Designing a nanobody against a PadR regulator domain

The target is a transcription regulator PadR N-terminal domain-containing protein from unclassified Candidatus Bathyarchaeota.

Target sequence: MPKPQGSCGATKMKILAIISNNGDDGQESYGYDIWRTMKESFHIYLDDKDIGNVYHHLNDLCALNYVSRDDSVPDGRCFYNVTDEGRAVKTKYSQYVEILKSGK

Starting nanobody, numbered sequentially along the chain: DVQLVESGGGLVQPGGSLRLSCAYSGSISSNPPVDWYRQAPGKERELVAGIRYRYLSSADSTNYADSVKGRFTISRDSAKNTVYLQMNSLKPEDTAVYYCNAVKLLREGFTEYWGQGTQVTVSS

Predicted starting complex, target first:
Amino acid sequence: MPKPQGSCGATKMKILAIISNNGDDGQESYGYDIWRTMKESFHIYLDDKDIGNVYHHLNDLCALNYVSRDDSVPDGRCFYNVTDEGRAVKTKYSQYVEILKSGK
Amino acid sequence: DVQLVESGGGLVQPGGSLRLSCAYSGSISSNPPVDWYRQAPGKERELVAGIRYRYLSSADSTNYADSVKGRFTISRDSAKNTVYLQMNSLKPEDTAVYYCNAVKLLREGFTEYWGQGTQVTVSS
Repeated sequence: MPKPQGSCGATKMKILAIISNNGDDGQESYGYDIWRTMKESFHIYLDDKDIGNVYHHLNDLCALNYVSRDDSVPDGRCFYNVTDEGRAVKTKYSQYVEILKSGK
Repeated sequence: DVQLVESGGGLVQPGGSLRLSCAYSGSISSNPPVDWYRQAPGKERELVAGIRYRYLSSADSTNYADSVKGRFTISRDSAKNTVYLQMNSLKPEDTAVYYCNAVKLLREGFTEYWGQGTQVTVSS
């Protein structure tokens, strides 16, 4: 069965982990870097077209209030941050943060 | 549109140095993501180094493959729209065609551009 629209599954937890890990390093997160990390560290979304799936999940995470979108950058790019609500579910994504740290 | 031109390859002895350049021009920002890849004969293309401009710090961040850390340095001159790969302490294992890859970022997508490559040969 496919998951309901807006549900918070493993793929969304991997995205939260990426954004959380980038924030720990003092770096902003944008969709291209998130997609590259999904490919390199989690071996998902291998085609260039799959970046759209990343944006779909980011929009869902924003709707769940786990992620906030910052579009104040002058060149039209959007940055993403984990909210307090997103950090409250850290036990669901902490294993993925460990994968990101160990693979670096 | 966008064009990438690599230069700086050549023949060098082990222990020597080379500096590769990747000049990007056209409808692309002064600070695009740029990666250097290399491909040796009979091997798959591998990432060597990458450079990303970070808006919040107004500075570039860099990353390197383990096999080149401490020997290679990636840098950018935004005024010249050029990324450099300084390669020191070269080894025969570094022999490859080196390619630059630059990315034009879109709001919800991207376009990649590749140079034609520059040969680096390290032999005694």

All structures and binding effects here are computed predictions, with no experimental measurement behind them.

Trial 1. With Tyr55Arg in CDR2 and Leu105Gln in CDR3, the nanobody scores above the starting design. Arg55 trades the tyrosine's backbone hydrogen bond to target Glu28 for a salt bridge, and rests against target Phe79 instead of Val73 and Pro74. Leu105 lies against target Tyr32 and Arg77, whereas Gln105 meets Tyr30 and hydrogen-bonds to the Tyr32 backbone. These polar contacts may outweigh binder Arg54's lost salt bridge to target Asp33. Both substitutions are kept in the template, the best design so far.

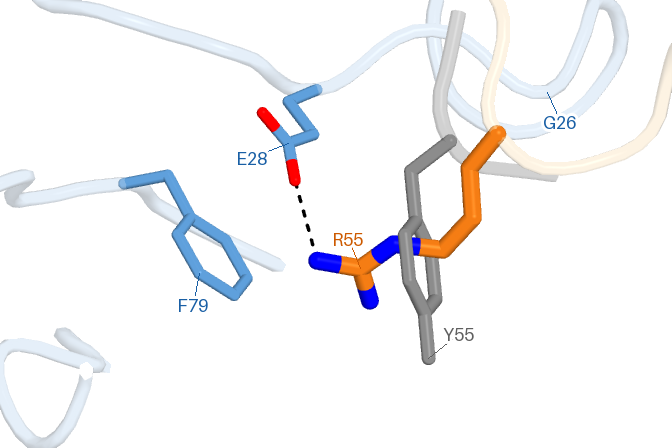
Tyr55Arg near target Gly26, Glu28 and Phe79, with the old side chain in gray, the new one in orange and target residues in blue. These views use one predicted model apiece and draw its polar contacts as dashes; only those that persist from model to model count as bonds in the text.

Trial 2. Tyr53Ile in CDR2 and Gly109Val in CDR3 give a poorer predicted binder. Either side chain at 53 only grazes target Glu28. The backbone of Gly109 hydrogen-bonds to target Tyr55, but Val109 makes no lasting contact, perhaps because the loop needs glycine's flexibility to place that bond. The template is unchanged.

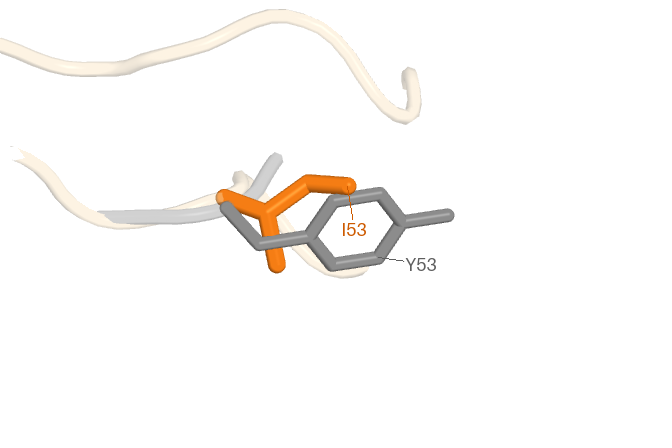
Tyr53Ile, with no target residue near enough to be drawn.

Trial 3. The CDR3 pair Arg107Ser and Phe110Leu is strongly disfavored by the calculation and is dropped. In the template, Arg107 forms a salt bridge with target Asp71, while Phe110 nestles among target Tyr32, Trp35, Ile51 and Tyr55. The variant has no reliable docking position, so its contacts cannot be read. Losing a charge pair and an aromatic ring together plausibly leaves the loop poorly anchored.

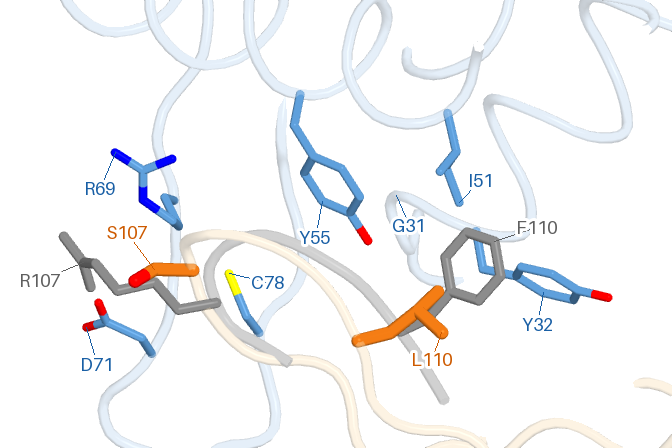
Arg107Ser and Phe110Leu with target Tyr32, Ile51, Tyr55, Arg69 and Asp71.

Trial 4. Asn101Asp and Val103Thr, both in CDR3, are computed to be unfavorable and are not kept. Asn101 brushes target Tyr32, and Val103 sits against it. The variant cannot be placed with confidence. Since both substitutions roughly preserve shape, added charge or polarity beside the aromatic ring is a possible cause.

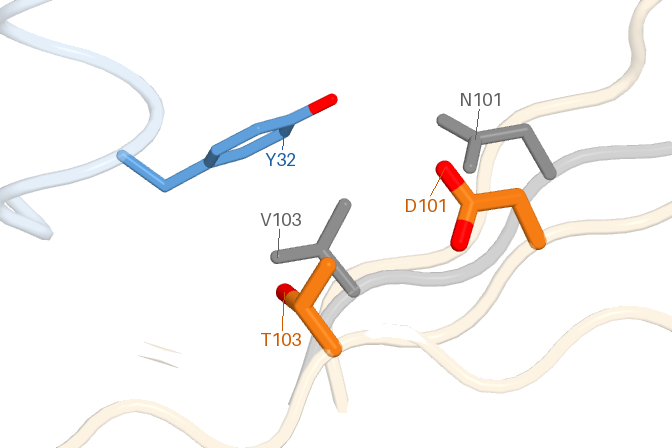
Val103Thr and Asn101Asp beside target Tyr32.

Trial 5. Carrying Arg52Asn and Arg55Asn in CDR2, the nanobody is predicted to bind much more weakly. The template's Arg52 and Arg55 form salt bridges with target Asp33 and Glu28, respectively. Short, neutral asparagine can form neither, which may be why no dependable complex emerges. The template stands.

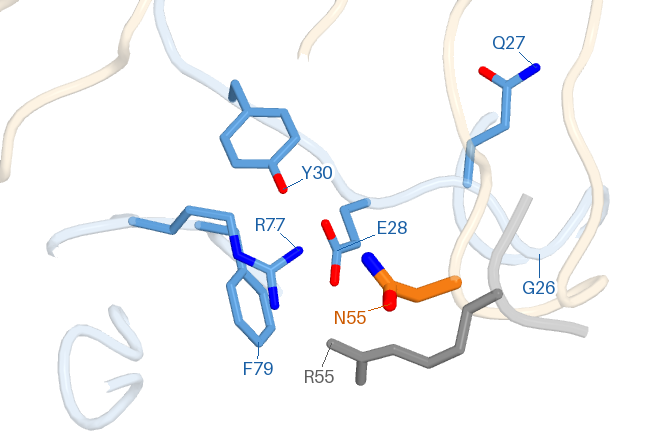
Arg55Asn, overlaid on the template's pose, near target Glu28, Tyr30, Arg77 and Phe79.

Trial 6. Arg52Pro in CDR2 with Gly109Leu in CDR3 scores far below the template and is discarded. Proline cannot reproduce the salt bridge to target Asp33 and restricts the backbone, while leucine may disturb the loop shape that lets Gly109 bond to target Tyr55. The variant's placement is too uncertain to show which matters more.

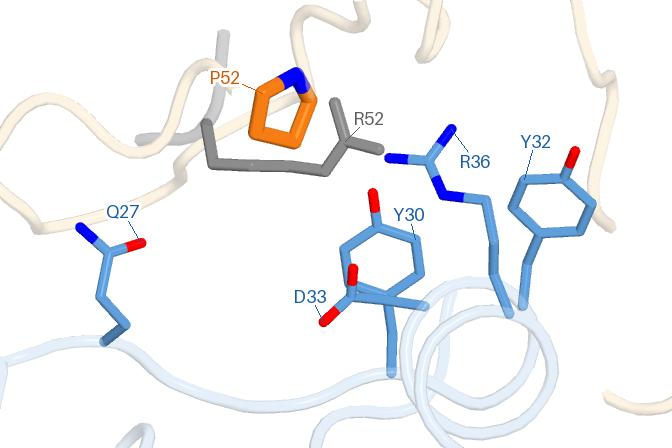
Arg52Pro with target Tyr30, Tyr32, Asp33 and Arg36.

Trial 7. Arg54Asn and Arg55Tyr in CDR2 make a much better predicted binder. Arg54 only skims target residues 25 to 27, whereas Asn54 lies against target Glu28 and hydrogen-bonds to its backbone. The restored binder Tyr55 gives up the salt bridge, but bonds to Glu28 through its own backbone and covers target Ser72, Val73 and Pro74. Binder Leu56 adds a backbone hydrogen bond to Glu28 and contact with target Phe79. This close fit around Glu28 seems worth more than the charge pair, although the credit cannot be divided between the substitutions. The variant becomes the template.

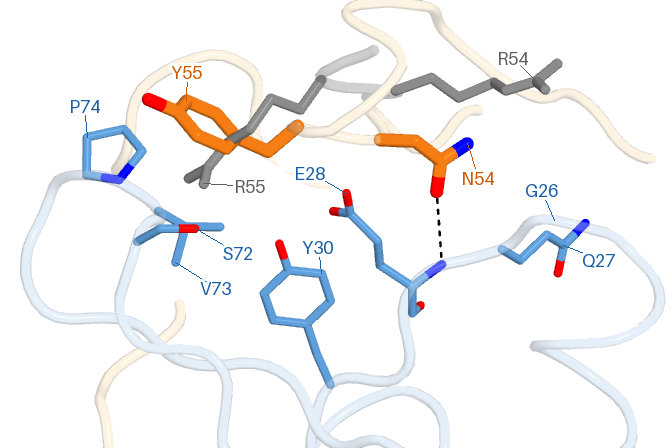
Arg55Tyr and Arg54Asn with target Glu28, Ser72, Val73 and Pro74.

Trial 8. The calculation strongly disfavors Tyr53His in CDR2 combined with Phe110Leu in CDR3, so the template stays. Tyr53 has little contact with the target, whereas Phe110 fits against target Tyr32, Trp35 and Ile51. No trustworthy binding arrangement is found. The lost phenyl ring is the likelier cause, though an effect of His53 cannot be excluded.

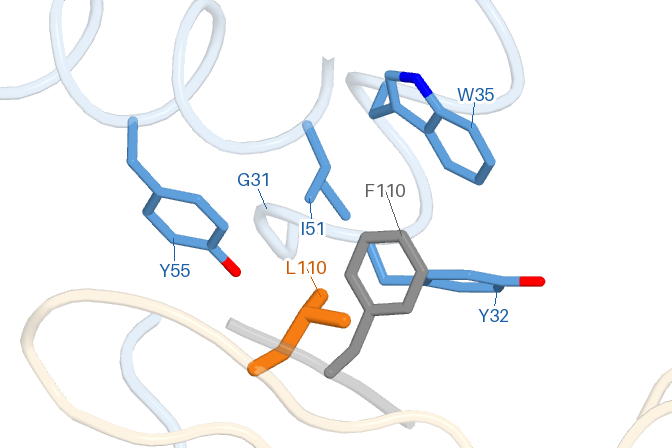
Phe110Leu among target Tyr32, Trp35, Ile51 and Tyr55.

Trial 9. Asn54Arg in CDR2 and Gln105Asp in CDR3 score far below the template, and neither is retained. Arg54 loses the hydrogen bond to the target Glu28 backbone. Asp105 leaves target Tyr30, stays against Arg77, and bonds to target Tyr55 and the backbone of Gly31 and Tyr32. Meanwhile, binder Glu108 and Gly109 lose their hold on target Tyr55. New hydrogen bonds need not help when they come at the expense of established contacts.

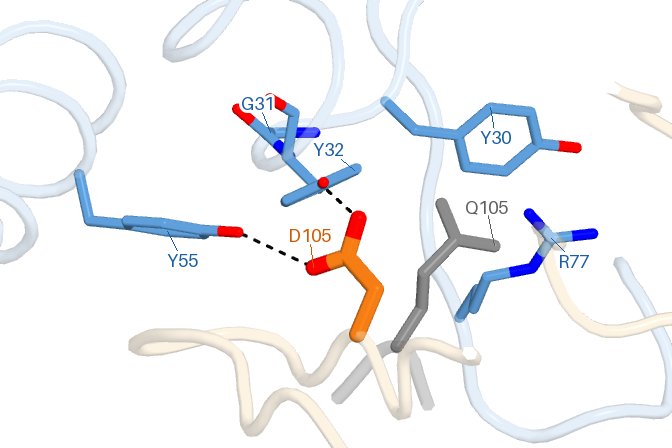
Gln105Asp with target Tyr30, Gly31, Tyr32, Tyr55 and Arg77.

Trial 10. Asp35Ile in CDR1 plus Gly109Phe in CDR3 is computed to be highly unfavorable and is set aside. Isoleucine cannot replace Asp35's salt bridge to target Arg36, and a bulky ring at 109 may crowd the backbone's approach to target Tyr55. Both remain inferences, since the variant has no well-defined position on the target.

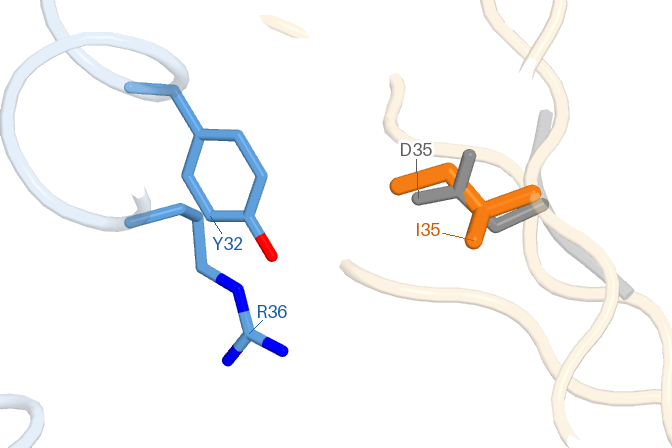
Asp35Ile near target Tyr32 and Arg36.

Trial 11. With Arg52Gln and Asn54Arg in CDR2, binding is predicted to be much weaker. Gln52 reduces the salt bridge with target Asp33 to a hydrogen bond. Arg54 takes over that salt bridge and keeps the contacts with target Glu28, yet binder Gln105, Gly109 and Glu112 lose interactions with target Tyr30, Tyr55 and Tyr32, respectively. Supplying the positive charge from another position apparently does not preserve the wider fit. The template is retained.

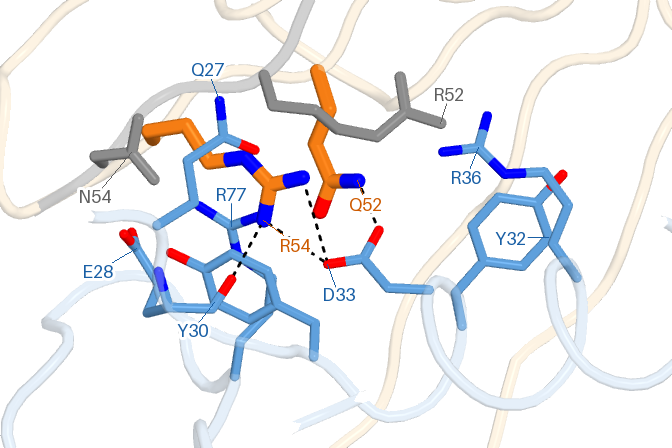
Asn54Arg and Arg52Gln with target Glu28, Tyr32, Asp33 and Arg36.

Trial 12. Arg52Asn in CDR2 and Phe110Leu in CDR3 yield a much poorer predicted binder, which is not carried forward. Asn52 replaces the salt bridge with hydrogen bonds to target Asp33 and Arg77, and touches Tyr32. Leu110 still reaches target Tyr32, Trp35 and Ile51, and adds Tyr55. However, the nanobody shifts, and its Glu108 and Gly109 lose contact with target Tyr55. Smaller side chains can evidently reach the same partners without holding the same orientation.

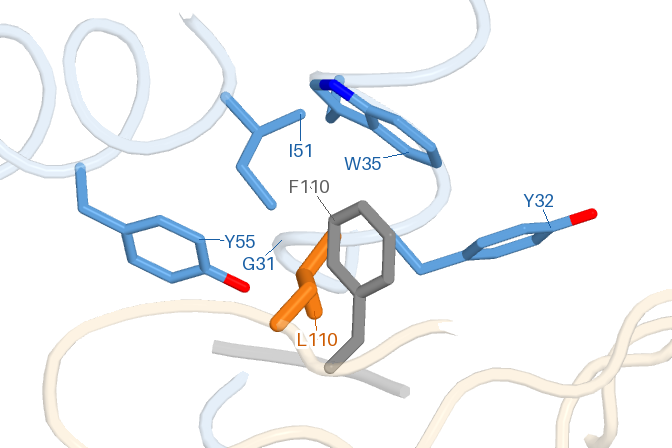
Phe110Leu beside target Tyr32, Trp35, Ile51 and Tyr55.

Trial 13. The combination of Arg52Glu in CDR2 and Gln105Gly in CDR3 is heavily disfavored by the calculation, leaving the template in place. The nanobody docks differently, with Glu52 hydrogen-bonding to target Tyr45, Asn53 and His57. Gly105 has no side chain to lay against target Tyr30 and Arg77, and only grazes Ile51, Gly52 and Tyr55. Repulsion between Glu52 and target Asp33 could help explain the move.

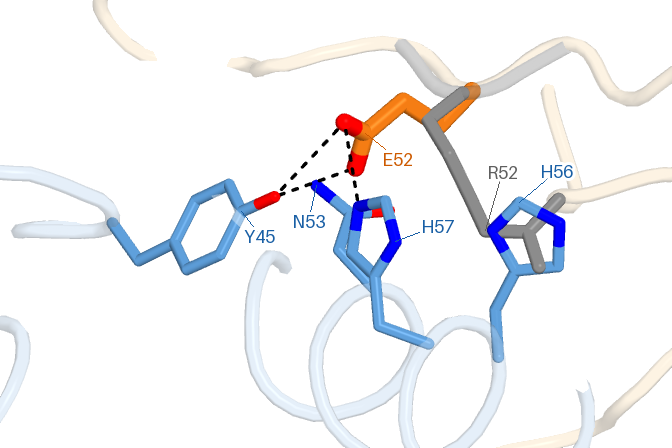
Arg52Glu near target Tyr45, Asn53, His56 and His57.

Trial 14. Tyr53Phe in CDR2 together with Arg107Lys in CDR3 scores below the template and is not adopted. Phe53, like the tyrosine, hardly meets target Glu28. Lys107 touches target Cys78 and loses the salt bridge to Asp71, while remaining near the positive Arg69. Arginine's broader, longer-reaching charged group may be what makes the favorable pairing possible.

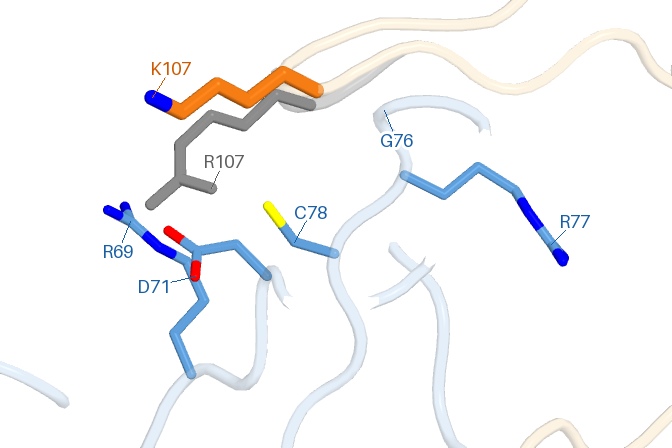
Arg107Lys with target Arg69, Asp71 and Cys78.

Trial 15. Asn54Arg in CDR2 and Gln105Glu in CDR3 are predicted to weaken binding, so the template holds. Arg54 moves from target Glu28 to bond with Gln27. Glu105 behaves much like Asp105 in trial 9, leaving target Tyr30 and bonding to Tyr55 and the Gly31 and Tyr32 backbone. Binder Glu108 and Gly109 again lose target Tyr55. The two variants differ only at 105, so the smaller penalty here suggests that the longer acid is better tolerated alongside Arg54.

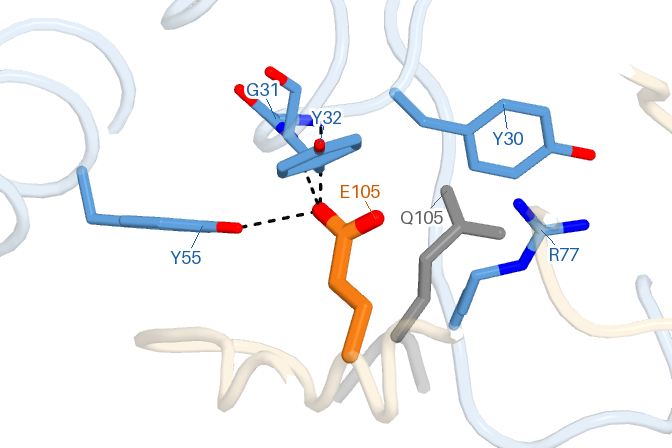
Gln105Glu with target Tyr30, Gly31, Tyr32, Tyr55 and Arg77.

Trial 16. The CDR3 substitutions Val103Ile and Glu108Asn are computed to be very unfavorable and are left behind. Ile103 still lies against target Tyr32, and Asn108 keeps the hydrogen bond to target Asn59 but no longer rests on Tyr55. Farther away, binder Asn54 loses its bond to the target Glu28 backbone, and Leu56 leaves target Phe79. The modest local changes do not explain so large a penalty, and the loosening of CDR2 may contribute.

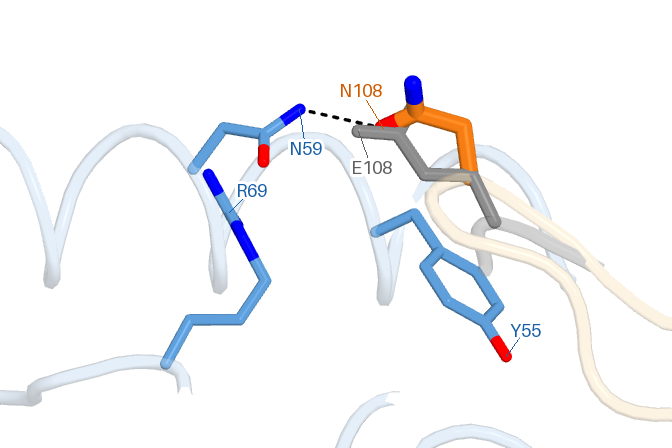
Glu108Asn near target Tyr55, Asn59 and Arg69.

Trial 17. Tyr55Phe and Leu56Pro in CDR2 score far below the template. Phe55 still covers target Val73 and Pro74 and reaches Arg77, while Pro56 touches target Glu28 but leaves Phe79. The hydrogen bonds from binder positions 54, 55 and 56 to Glu28 all disappear. Proline's rigid ring and missing backbone NH offer a likely explanation, though the lost hydroxyl is not tested alone. Neither substitution is kept.

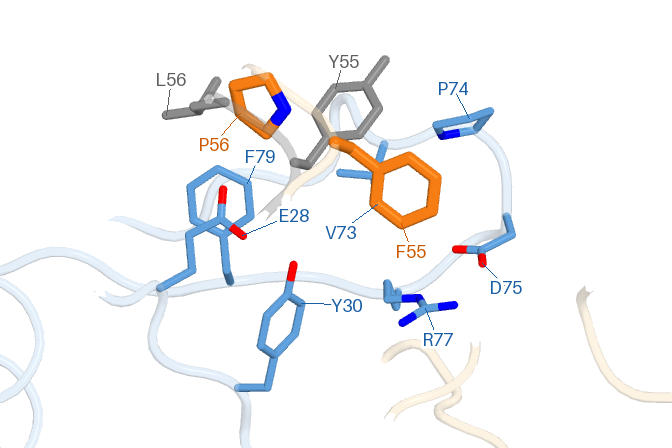
Tyr55Phe and Leu56Pro with target Glu28, Val73, Pro74, Arg77 and Phe79.

The best design overall is the template from trial 7. It differs from the start only by Arg54Asn and Leu105Gln, has a confidently modeled interface, and is predicted to bind much more tightly.

Final sequence: DVQLVESGGGLVQPGGSLRLSCAYSGSISSNPPVDWYRQAPGKERELVAGIRYNYLSSADSTNYADSVKGRFTISRDSAKNTVYLQMNSLKPEDTAVYYCNAVKQLREGFTEYWGQGTQVTVSS

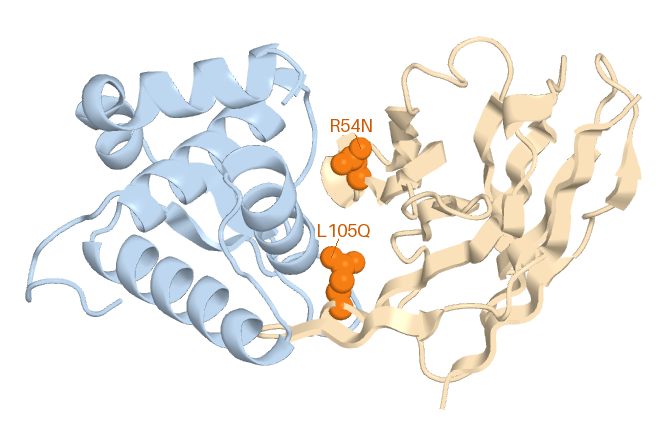
The final complex, with the target in pale blue, the binder in pale orange and the side chains that differ from the start as orange spheres.

For this target, the predictions favor a CDR2 that fits closely around target Glu28: a small polar Asn54, an aromatic Tyr55 over target Val73 and Pro74, and a hydrophobic Leu56 against target Phe79, with the backbone free to hydrogen-bond. They also favor complementary charges, with binder Arg52 at target Asp33, binder Asp35 at target Arg36 and binder Arg107 at target Asp71. In CDR3, the preferred design sets a nonpolar Val103 against target Tyr32, a neutral Gln105 against target Tyr30 and Arg77, and the ring of Phe110 among target Tyr32, Trp35 and Ile51. Binder Glu108 and a flexible Gly109 hold target Tyr55.

The calculations argue against replacing Arg52, shrinking Phe110, adding a side chain at 109, putting proline in CDR2, or combining Arg54 with an acid at 105. Because the substitutions come in pairs, these preferences are inferences, best supported where a pattern recurs, as at binder positions 52, 109 and 110.